# A minibinder for Immunity protein 53: design notebook

The target is Immunity protein 53 of a polymorphic toxin system from Chitinophaga; the sequence shown may be one domain of it.

Target sequence: MMKVFYCDYNTNNSIASDEPVQMTLMEALQSFHDITEFEDNFWGLVAPGEGCLQFMNTGEDTWVADIPDKGKNGSHVKKCTFEESLDLVKEVYNQGGLVVPRDWEFEKW

Starting binder, the first baseline: MTKKELRNEIARKARKQVRALFKANPDEYPFSSDEPSIYDIDVTVEVDGKKYPVRVTANASSPLAIEAHISDFDESLLDQ

Folding the sequences together gives this model.
């Protein structure tokens, strides 16, 4: 359904960012649940139509959601709990695509 | 600190330096929203006053959340 990539620097569990794997919603959520709370660990997806939504752990239950926007040379970002991060993934799968939420900050590159 | 812990700390600091480099130099390290960009970067990190030169291979769709691994490193430096 959507392509997924991730890296867990604590366990060495990974799917390379340049070789993402097609996953159902259930498989995607399970793979995100399996990522340990280790700084710089990340999980991401590639949505249909040129979208990337990714999450980087910054410590414990704090993740930064990141939607890169090449056209604006920056990222739309939001601090999320793990549960909020899973809810965002569910939303993307349910919509069949990625829509940048309007209340996210923009971080210029 | 064990060797494993030291290697993890070196890698963490190297990733932070690479991330900062990408953010400071967007014209030199462009990114695509469709697929990740791959860069090889030499950095020197410092842990407890000792310097560790490393090569990092970074694979990323943005300068914020990056896949970065040490791809070349003198392991003998861990024996201190």
């Amino acid at each position: 359904m959507m392509k997924v990539f991730y890296c867990d620097y604590n366990t060495n569990n990974s799917i390379a960012s340049d070789e993402p794997v097609q996953m159902t919603l259930m498989e995607a959520l399970q793979s995100f649940h399996d990522i340990t709370e280790f700084e710089d660990n990340f999980w991401g997806l590639v949505a249909p139509g040129e979208g990337c939504l990714q999450f980087m752990n910054t410590g414990e239950d704090t993740w930064v959601a990141d939607i890169p926007d090449k056209g604006k040379n920056g990222s739309h970002v939001k601090k999320c709990t793990f549960e909020e991060s899973l809810d965002l993934v569910k939303e993307v799968y349910n919509q069949g695509g990625l829509v940048v939420p309007r209340d996210w900050e923009f971080e210029k590159w | 600190m064990t060797k494993k812990e030291l290697r993890n700390e070196i890698a963490r600091k190297a990733r932070k330096q690479v991330r900062a480099l990408f953010k400071a130099n967007p014209d030199e390290y462009p990114f695509s929203s469709d697929e990740p960009s791959i860069y090889d970067i030499d950095v020197t990190v410092e842990v407890d006053g000792k310097k560790y030169p490393v090569r990092v291979t970074a694979n990323a769709s943005s300068p914020l959340a990056i896949e970065a691994h040490i791809s070349d490193f003198d392991e003998s430096l861990l024996d201190q």

Structures and binding outcomes alike are estimates from computed models, and none has been tested in the laboratory.

## Helix 1 and the target's D40

Round 1 combined R15L, in the binder's first helix, with P26G, in a loop. The pair ranked far worse in predicted binding, and the baseline stayed as it was. In the baseline, R15 packed against the target's Y9 and D40 and formed a salt bridge with D40, while P26 had no steady partner. The model of the double mutant gave no placement worth trusting, so its new contacts cannot be read. A likely factor is that leucine has no charge to offer D40, though the two mutations were not separated.

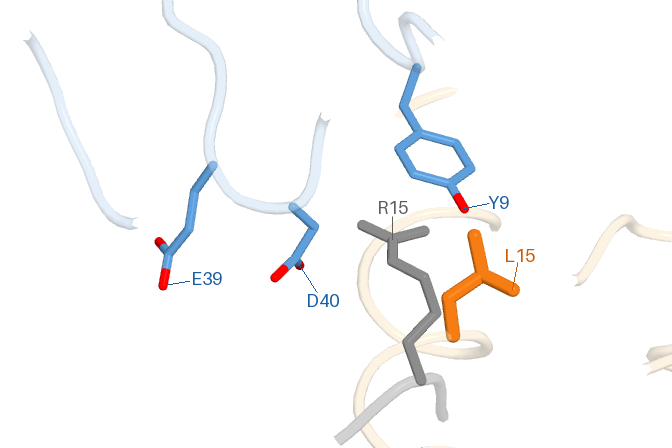
Close-up of R15L, with the old side chain gray, the new one orange and the target's Y9, E39 and D40 blue. In every panel, a dashed line is a polar contact in that particular model; only those that persist from model to model count as bonds in the text.

Round 2 brought in R19K, one helical turn along from R15, together with S62F and P63Y in the loop before strand 3. Predicted binding was about unchanged, and none of the three was kept. R19 had held a salt bridge with the target's D40; K19 only grazed D40 and M56. S62 had hydrogen-bonded to Q54 and D66 and packed on W109, whereas F62 packed on F5, S17 and C52. Y63 stayed on W109, as P63 had. The new aromatic contacts may have offset the lost polar ones, leaving little net change.

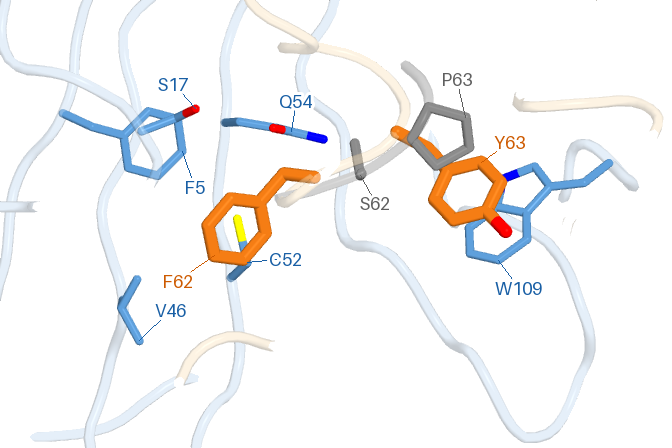
Close-up of S62F and P63Y, the old binder laid onto the new pose, with the target's F5, S17, V46, C52, Q54 and W109.

## The loop at K70 and E50

Round 3 paired S33A with I66P, both in loops. Predicted binding improved, and the two mutations joined the baseline. S33 had hardly met the target's K70; A33 packed on both P68 and K70. I66 had given a backbone hydrogen bond to Y9, which P66 exchanged for slight contact with Y9 and F42. The less polar alanine may suit the surface at P68 better than serine, but the share owed to each mutation is unknown.

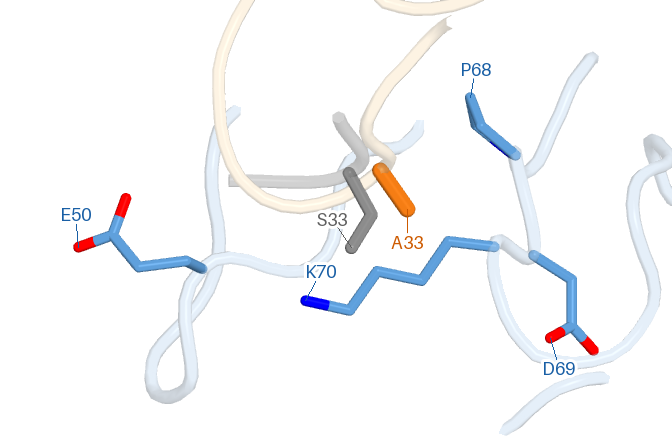
Close-up of S33A, with the target's E50, P68, D69 and K70.

Round 4 tested D34N alone, next door to A33. It ranked about the same, and D34 was retained. The aspartate had packed on the target's E50 and K70 and made a salt bridge with K70. Asparagine kept only the packing on E50. Removing the charge gave up attraction to K70 but also eased repulsion from E50, and those effects may roughly have cancelled.

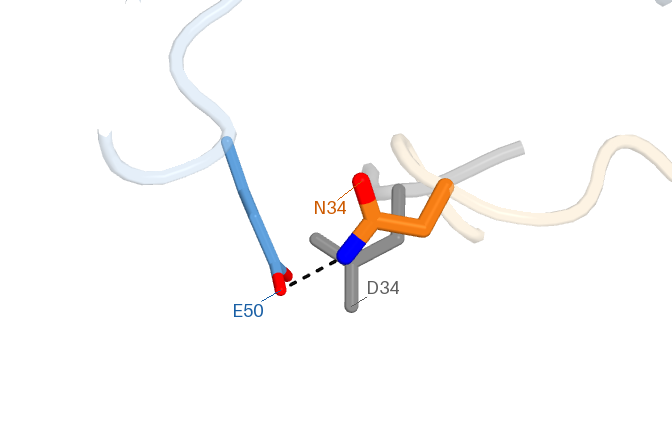
Close-up of D34N, the old binder laid onto the new pose, with the target's E50.

## Position 65 and its neighbors

Round 5 was the single mutation A65I, in the loop leading into strand 3. Predicted binding improved, and I65 entered the baseline. Alanine had packed only on the target's M56. Isoleucine reached F42, Q54, F55, M56 and D66, while A33 lost P68 and S62 lost W109. The larger nonpolar side chain probably gained more from F42, F55 and M56 than those neighbors gave up.

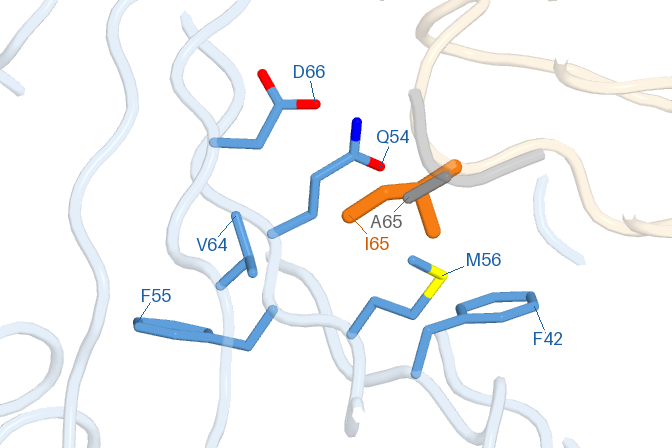
Close-up of A65I, with the target's F42, Q54, F55, M56, V64 and D66.

Round 6 joined K23E in helix 1 to D34T and I65L in the loops. Together they ranked far worse in predicted binding, and all three were dropped. K23 had formed a salt bridge with the target's E107; E23 had no steady contact. T34 also touched nothing steadily, and L65 held on to M56 alone out of everything I65 had packed against. Placing an acid where a lysine had paired with E107 is a plausible cause, but the shrunken contact at 65 may matter as much.

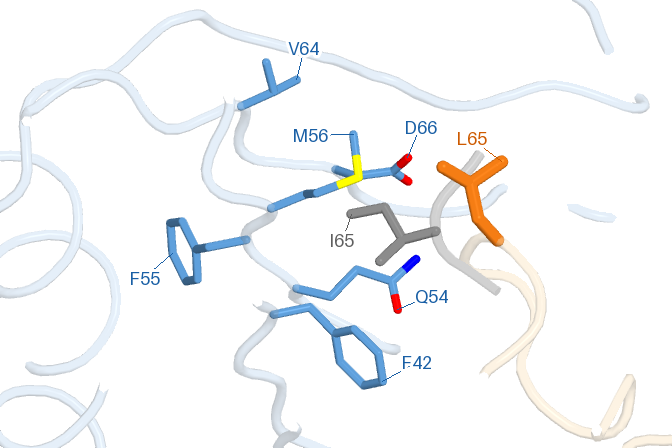
Close-up of I65L, with the target's F42, Q54, F55, M56, V64 and D66.

Round 7 changed one residue, L64V, beside I65. Predicted binding was essentially unchanged, so L64 remained. Leucine had packed on the target's D66 and E107; valine packed on F5 as the whole binder shifted. In the new pose I65 gained a backbone hydrogen bond to Q54 and P63 met P68, but K23 lost its salt bridge with E107 and S62 its hydrogen bond to D66. These gains and losses may have balanced.

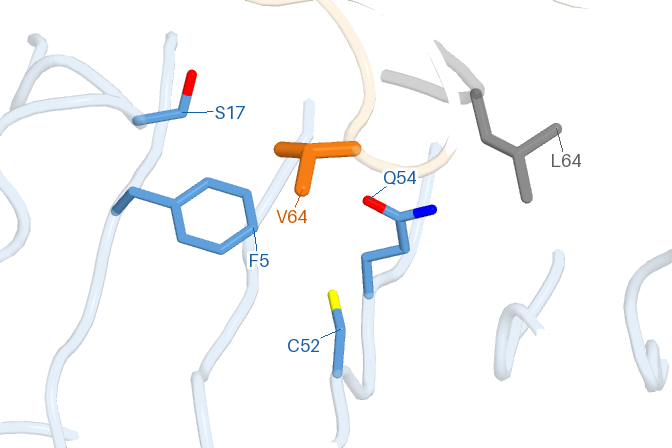
Close-up of L64V, the old binder laid onto the new pose, with the target's F5, S17, C52 and Q54.

Round 8 put L64E together with A68S, the latter in strand 3. The pair ranked far worse, and the baseline was left alone. E64 packed on the target's D66 and W109 and lay near E107, an acid like itself. S68 kept the backbone hydrogen bond to Y9 that A68 had made. S62 lost its hydrogen bond to D66, and I65 its packing there. Charge repulsion from E107 and D66 is the likeliest reason, though A68S was never tried by itself.

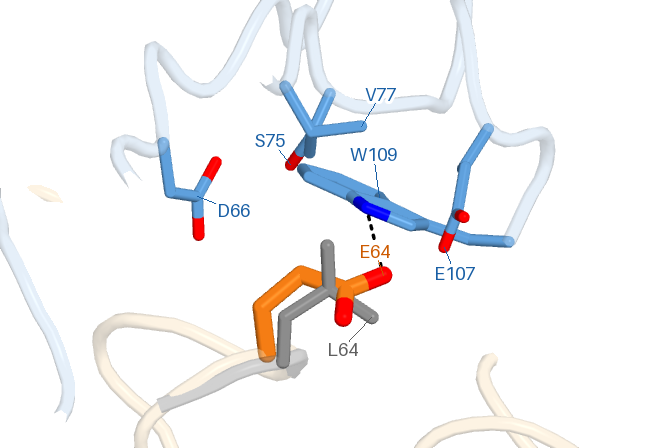
Close-up of L64E, with the target's D66, S75, V77, E107 and W109.

Round 9 returned to position 65 with I65M. Predicted binding held level, and isoleucine kept its place. Methionine packed on the target's Q54, F55, M56, V64 and D66, giving up F42 and picking up V64, while P36 gained contact with D18. Both side chains are nonpolar and of similar reach, which probably explains the small difference.

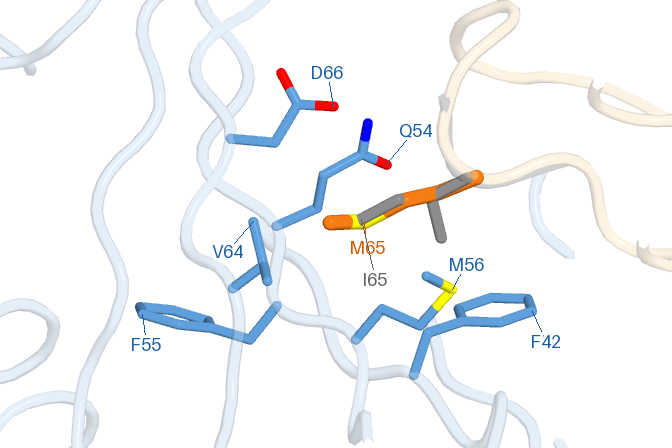
Close-up of I65M, with the target's F42, Q54, F55, M56, V64 and D66.

Round 10 altered three adjacent residues at once: I65R, P66Q and E67Q. The result ranked far worse, and none was adopted. R65 made a salt bridge with the target's D66 and a side-chain hydrogen bond to the backbone of V64, but no longer packed on F42 or F55. Q66 regained a backbone hydrogen bond to Y9. E67 had hydrogen-bonded to S17, both side chain and backbone; Q67 lost those bonds and packed on C7 and F42. The new polar contacts apparently did not repay the losses at F42, F55 and S17, whose separate weights are unknown.

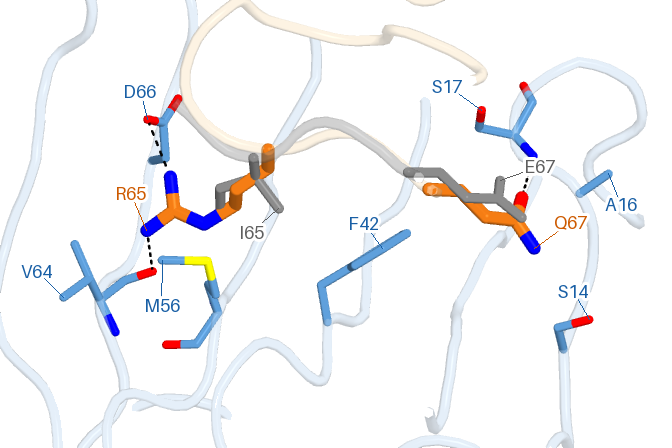
Close-up of I65R and E67Q, with the target's S14, A16, S17, F42, M56, V64 and D66.

## Strand 2 and position 64

Round 11 combined N59M, in strand 2, with L64G. Predicted binding improved, and both mutations were carried forward. N59 had only brushed the target's S17 and D18; M59 packed on D18, and P36 came to rest there too. G64 kept slight contact with M56 and D66, in place of leucine's packing on D66 and E107. Leucine's contacts with two acidic residues may have been worth little, so losing them could have cost little. The gain cannot be assigned to either mutation.

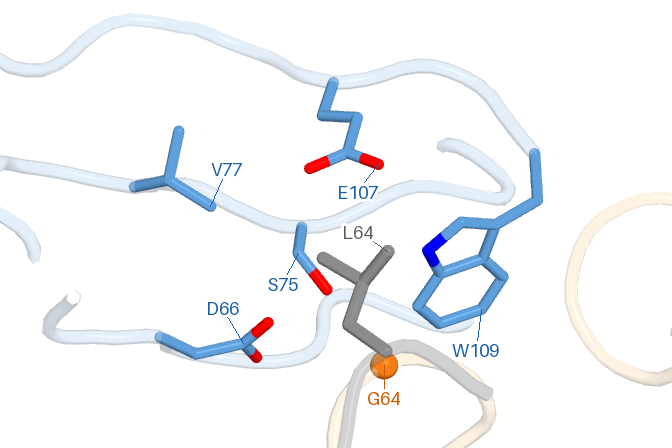
Close-up of L64G, with the target's D66, S75, V77, E107 and W109.

## The loop from 26 to 36

Round 12 introduced N8I in helix 1 and P36R in the loop. The pair ranked far worse, and the baseline held. I8 packed on the target's F38 just as N8 had. P36 had rested on S17 and D18; R36 kept D18 and added a salt bridge with it. Meanwhile F31, elsewhere in the same loop, lost its packing on K70 and W109. Losing that aromatic contact may have outweighed the new charge pair.

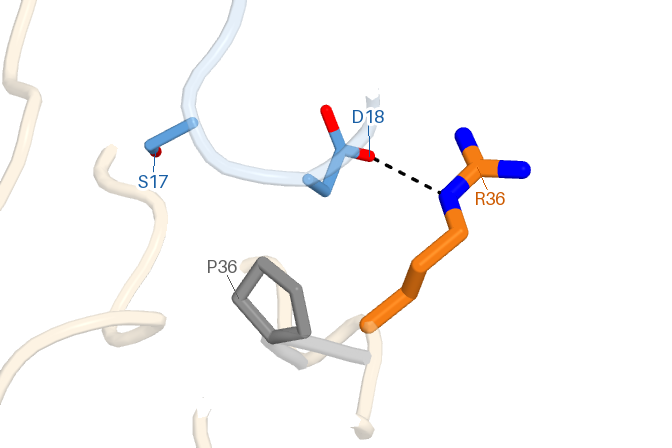
Close-up of P36R, with the target's S17 and D18.

Round 13 made one mutation, P26V, at the near end of this loop. It ranked better in predicted binding, and V26 was kept. Proline had barely touched the target's N73, while valine packed on W109. Nonpolar contact with that large aromatic side chain is the probable source of the gain.

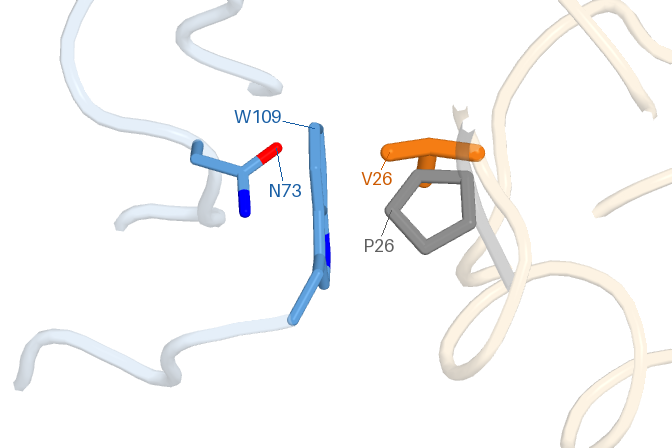
Close-up of P26V, with the target's N73 and W109.

Round 14 set K4E, near the start of helix 1, beside P36L. Predicted binding was far worse, and both were rejected. Position 4 had no steady contact before or after. L36 still packed on the target's D18, as proline had, but M59 lost S17 and D18 and F31 lost K70. R15 gained a side-chain hydrogen bond to the backbone of E39. The harm may lie in those disturbed neighbors, since L36 itself kept its partner.

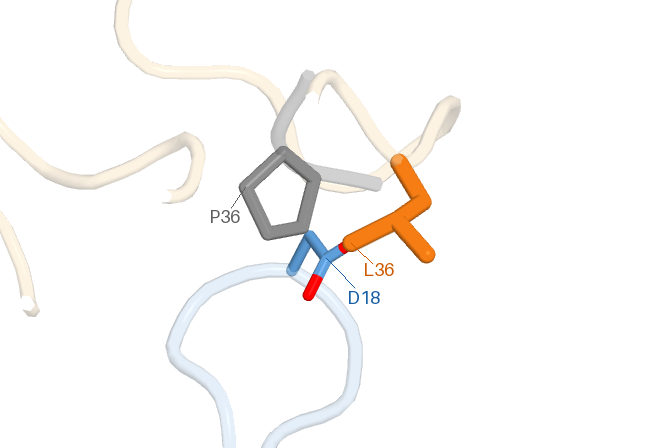
Close-up of P36L, the old binder laid onto the new pose, with the target's D18.

Round 15 carried D34S and P36L together. This pair also ranked far worse, and the baseline was unchanged. D34 had hardly met the target's V46, and S34 touched nothing steadily. L36 stayed on D18, but the binder shifted: M59 again lost S17 and D18, and F31 lost W109. S61 gained a hydrogen bond to S17. Lost packing by M59 and F31 is again a reasonable suspect.

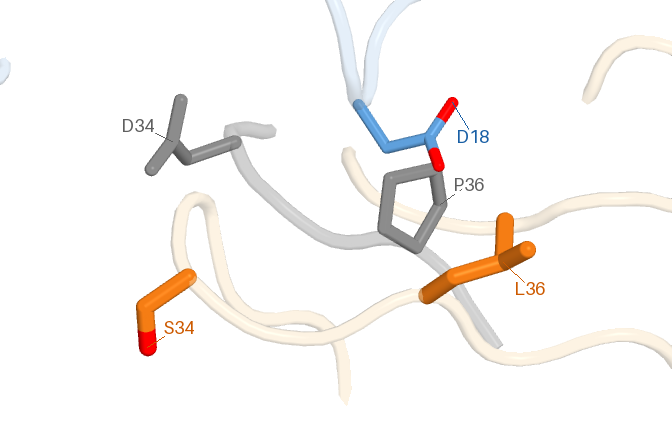
Close-up of P36L and D34S, the old binder laid onto the new pose, with the target's D18.

Round 16 was P36L on its own. It ranked worse, though not by the wide margin of the two preceding pairs, and proline stayed. Here leucine packed on the target's S17 instead of D18. F31 lost both its backbone hydrogen bond to K70 and its packing there, while S62 gained D66 and W109. This round isolates a predicted cost for leucine at 36, perhaps felt mainly through F31.

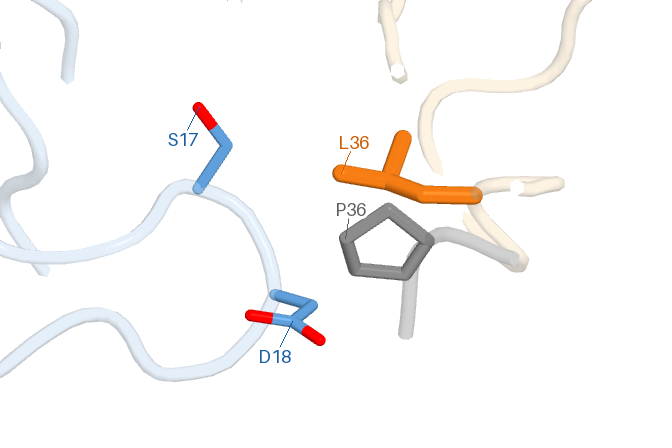
Close-up of P36L, with the target's S17 and D18.

Round 17 grouped N8Q in helix 1, D34S in the loop and T57S in strand 2. Predicted binding improved, and all three entered the baseline. Q8 packed on the target's F38, as N8 had, and position 57 had no steady contact either way. S34 hydrogen-bonded to E50. Nearby, F31 and S62 gained packing on P68, and A33 on V46. A neutral serine probably sits more easily beside the acidic E50 than an aspartate, but the three mutations were not tested apart.

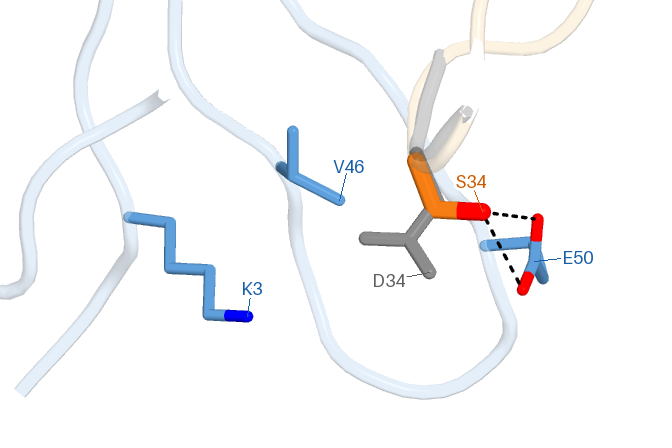
Close-up of D34S, with the target's K3, V46 and E50.

## Charged contacts in helix 1 and strand 3

Round 18 changed R15E in helix 1, with P36K and P63V in the loops. The trio ranked far worse, and nothing was carried over. E15 hydrogen-bonded to the target's Y9 but lost R15's salt bridge with D40. R12 moved from E39 to D40, partly filling the gap. K36 made a side-chain hydrogen bond to the backbone of D18, and V63 lost P63's packing on W109. An acid facing D40 is the simplest suspect, with the loop mutations possibly adding to the damage.

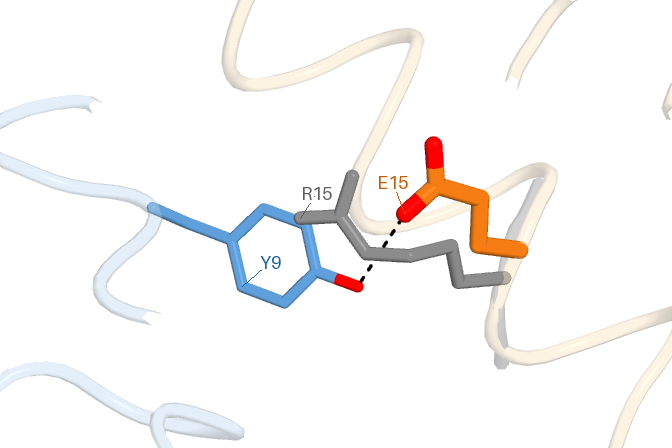
Close-up of R15E, the old binder laid onto the new pose, with the target's Y9.

Round 19 joined R19K in helix 1, Y52V in strand 2 and E67K in strand 3. Predicted binding was far worse, and the baseline stood. K19 had no steady contact, losing R19's salt bridge with the target's D40 and its packing on M56. Position 52 touched nothing before or after. K67 still hydrogen-bonded to S17 and packed on F42, and added a hydrogen bond to Q54. Elsewhere, R12 lost its salt bridge with E39, and K23 its packing on W109. Weaker pairing with the target's acids may explain the drop, though no single mutation can be blamed.

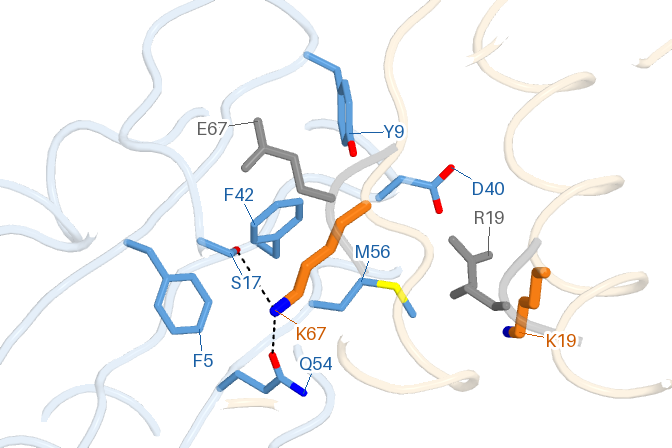
Close-up of E67K and R19K, with the target's F5, Y9, S17, D40, F42, Q54 and M56.

## The best design

The baseline left by round 17 was the best overall. It carries N8Q, P26V, S33A, D34S, T57S, N59M, L64G, A65I and I66P, and ranked far better than the starting binder in predicted binding.

Final binder: MTKKELRQEIARKARKQVRALFKANVDEYPFSASEPSIYDIDVTVEVDGKKYPVRVSAMASSPGIPEAHISDFDESLLDQ

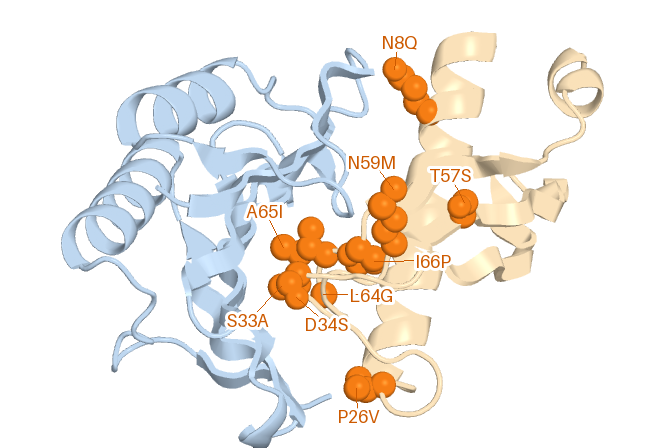
The whole final complex, target pale blue and binder pale orange, with the side chains that differ from the start as orange spheres.

## What this target wants from a binder

The predictions favor a basic helix against the target's acidic residues. In the final model R12 pairs with E39, R15 and R19 with D40, and K23 with E107. Mutations that removed or reversed charge at 15 or 23 appeared only in combinations that ranked far worse. R19K is less clear: one combination containing it held level and another fell sharply. Arginine remains the safer choice at 19.

Position 65 needs a nonpolar side chain with some length, to pack among F42, F55 and M56. Isoleucine improved on alanine when tested alone, and methionine matched it. Leucine and arginine did badly, but only in company. At 64, valine was no better than leucine, glycine came in with a gain shared with N59M, and glutamate, near the target's acids, is best avoided.

W109 favors nonpolar contact: V26 gave a clear predicted gain by itself, and F31 and P63 pack there too. Position 36 should stay proline. Leucine alone ranked worse, and arginine, lysine and leucine all fared badly in combinations, even when they kept contact with D18. Small side chains suit 33 and 34, where A33 meets V46 and C52 and S34 bonds to E50, although both arrived alongside other changes.

In strand 3, E67 is worth keeping for its hydrogen bonds to S17, with the caution that its replacements were never tested alone. The broader lesson is that a new salt bridge or hydrogen bond did not ensure a better prediction when neighboring residues lost their packing.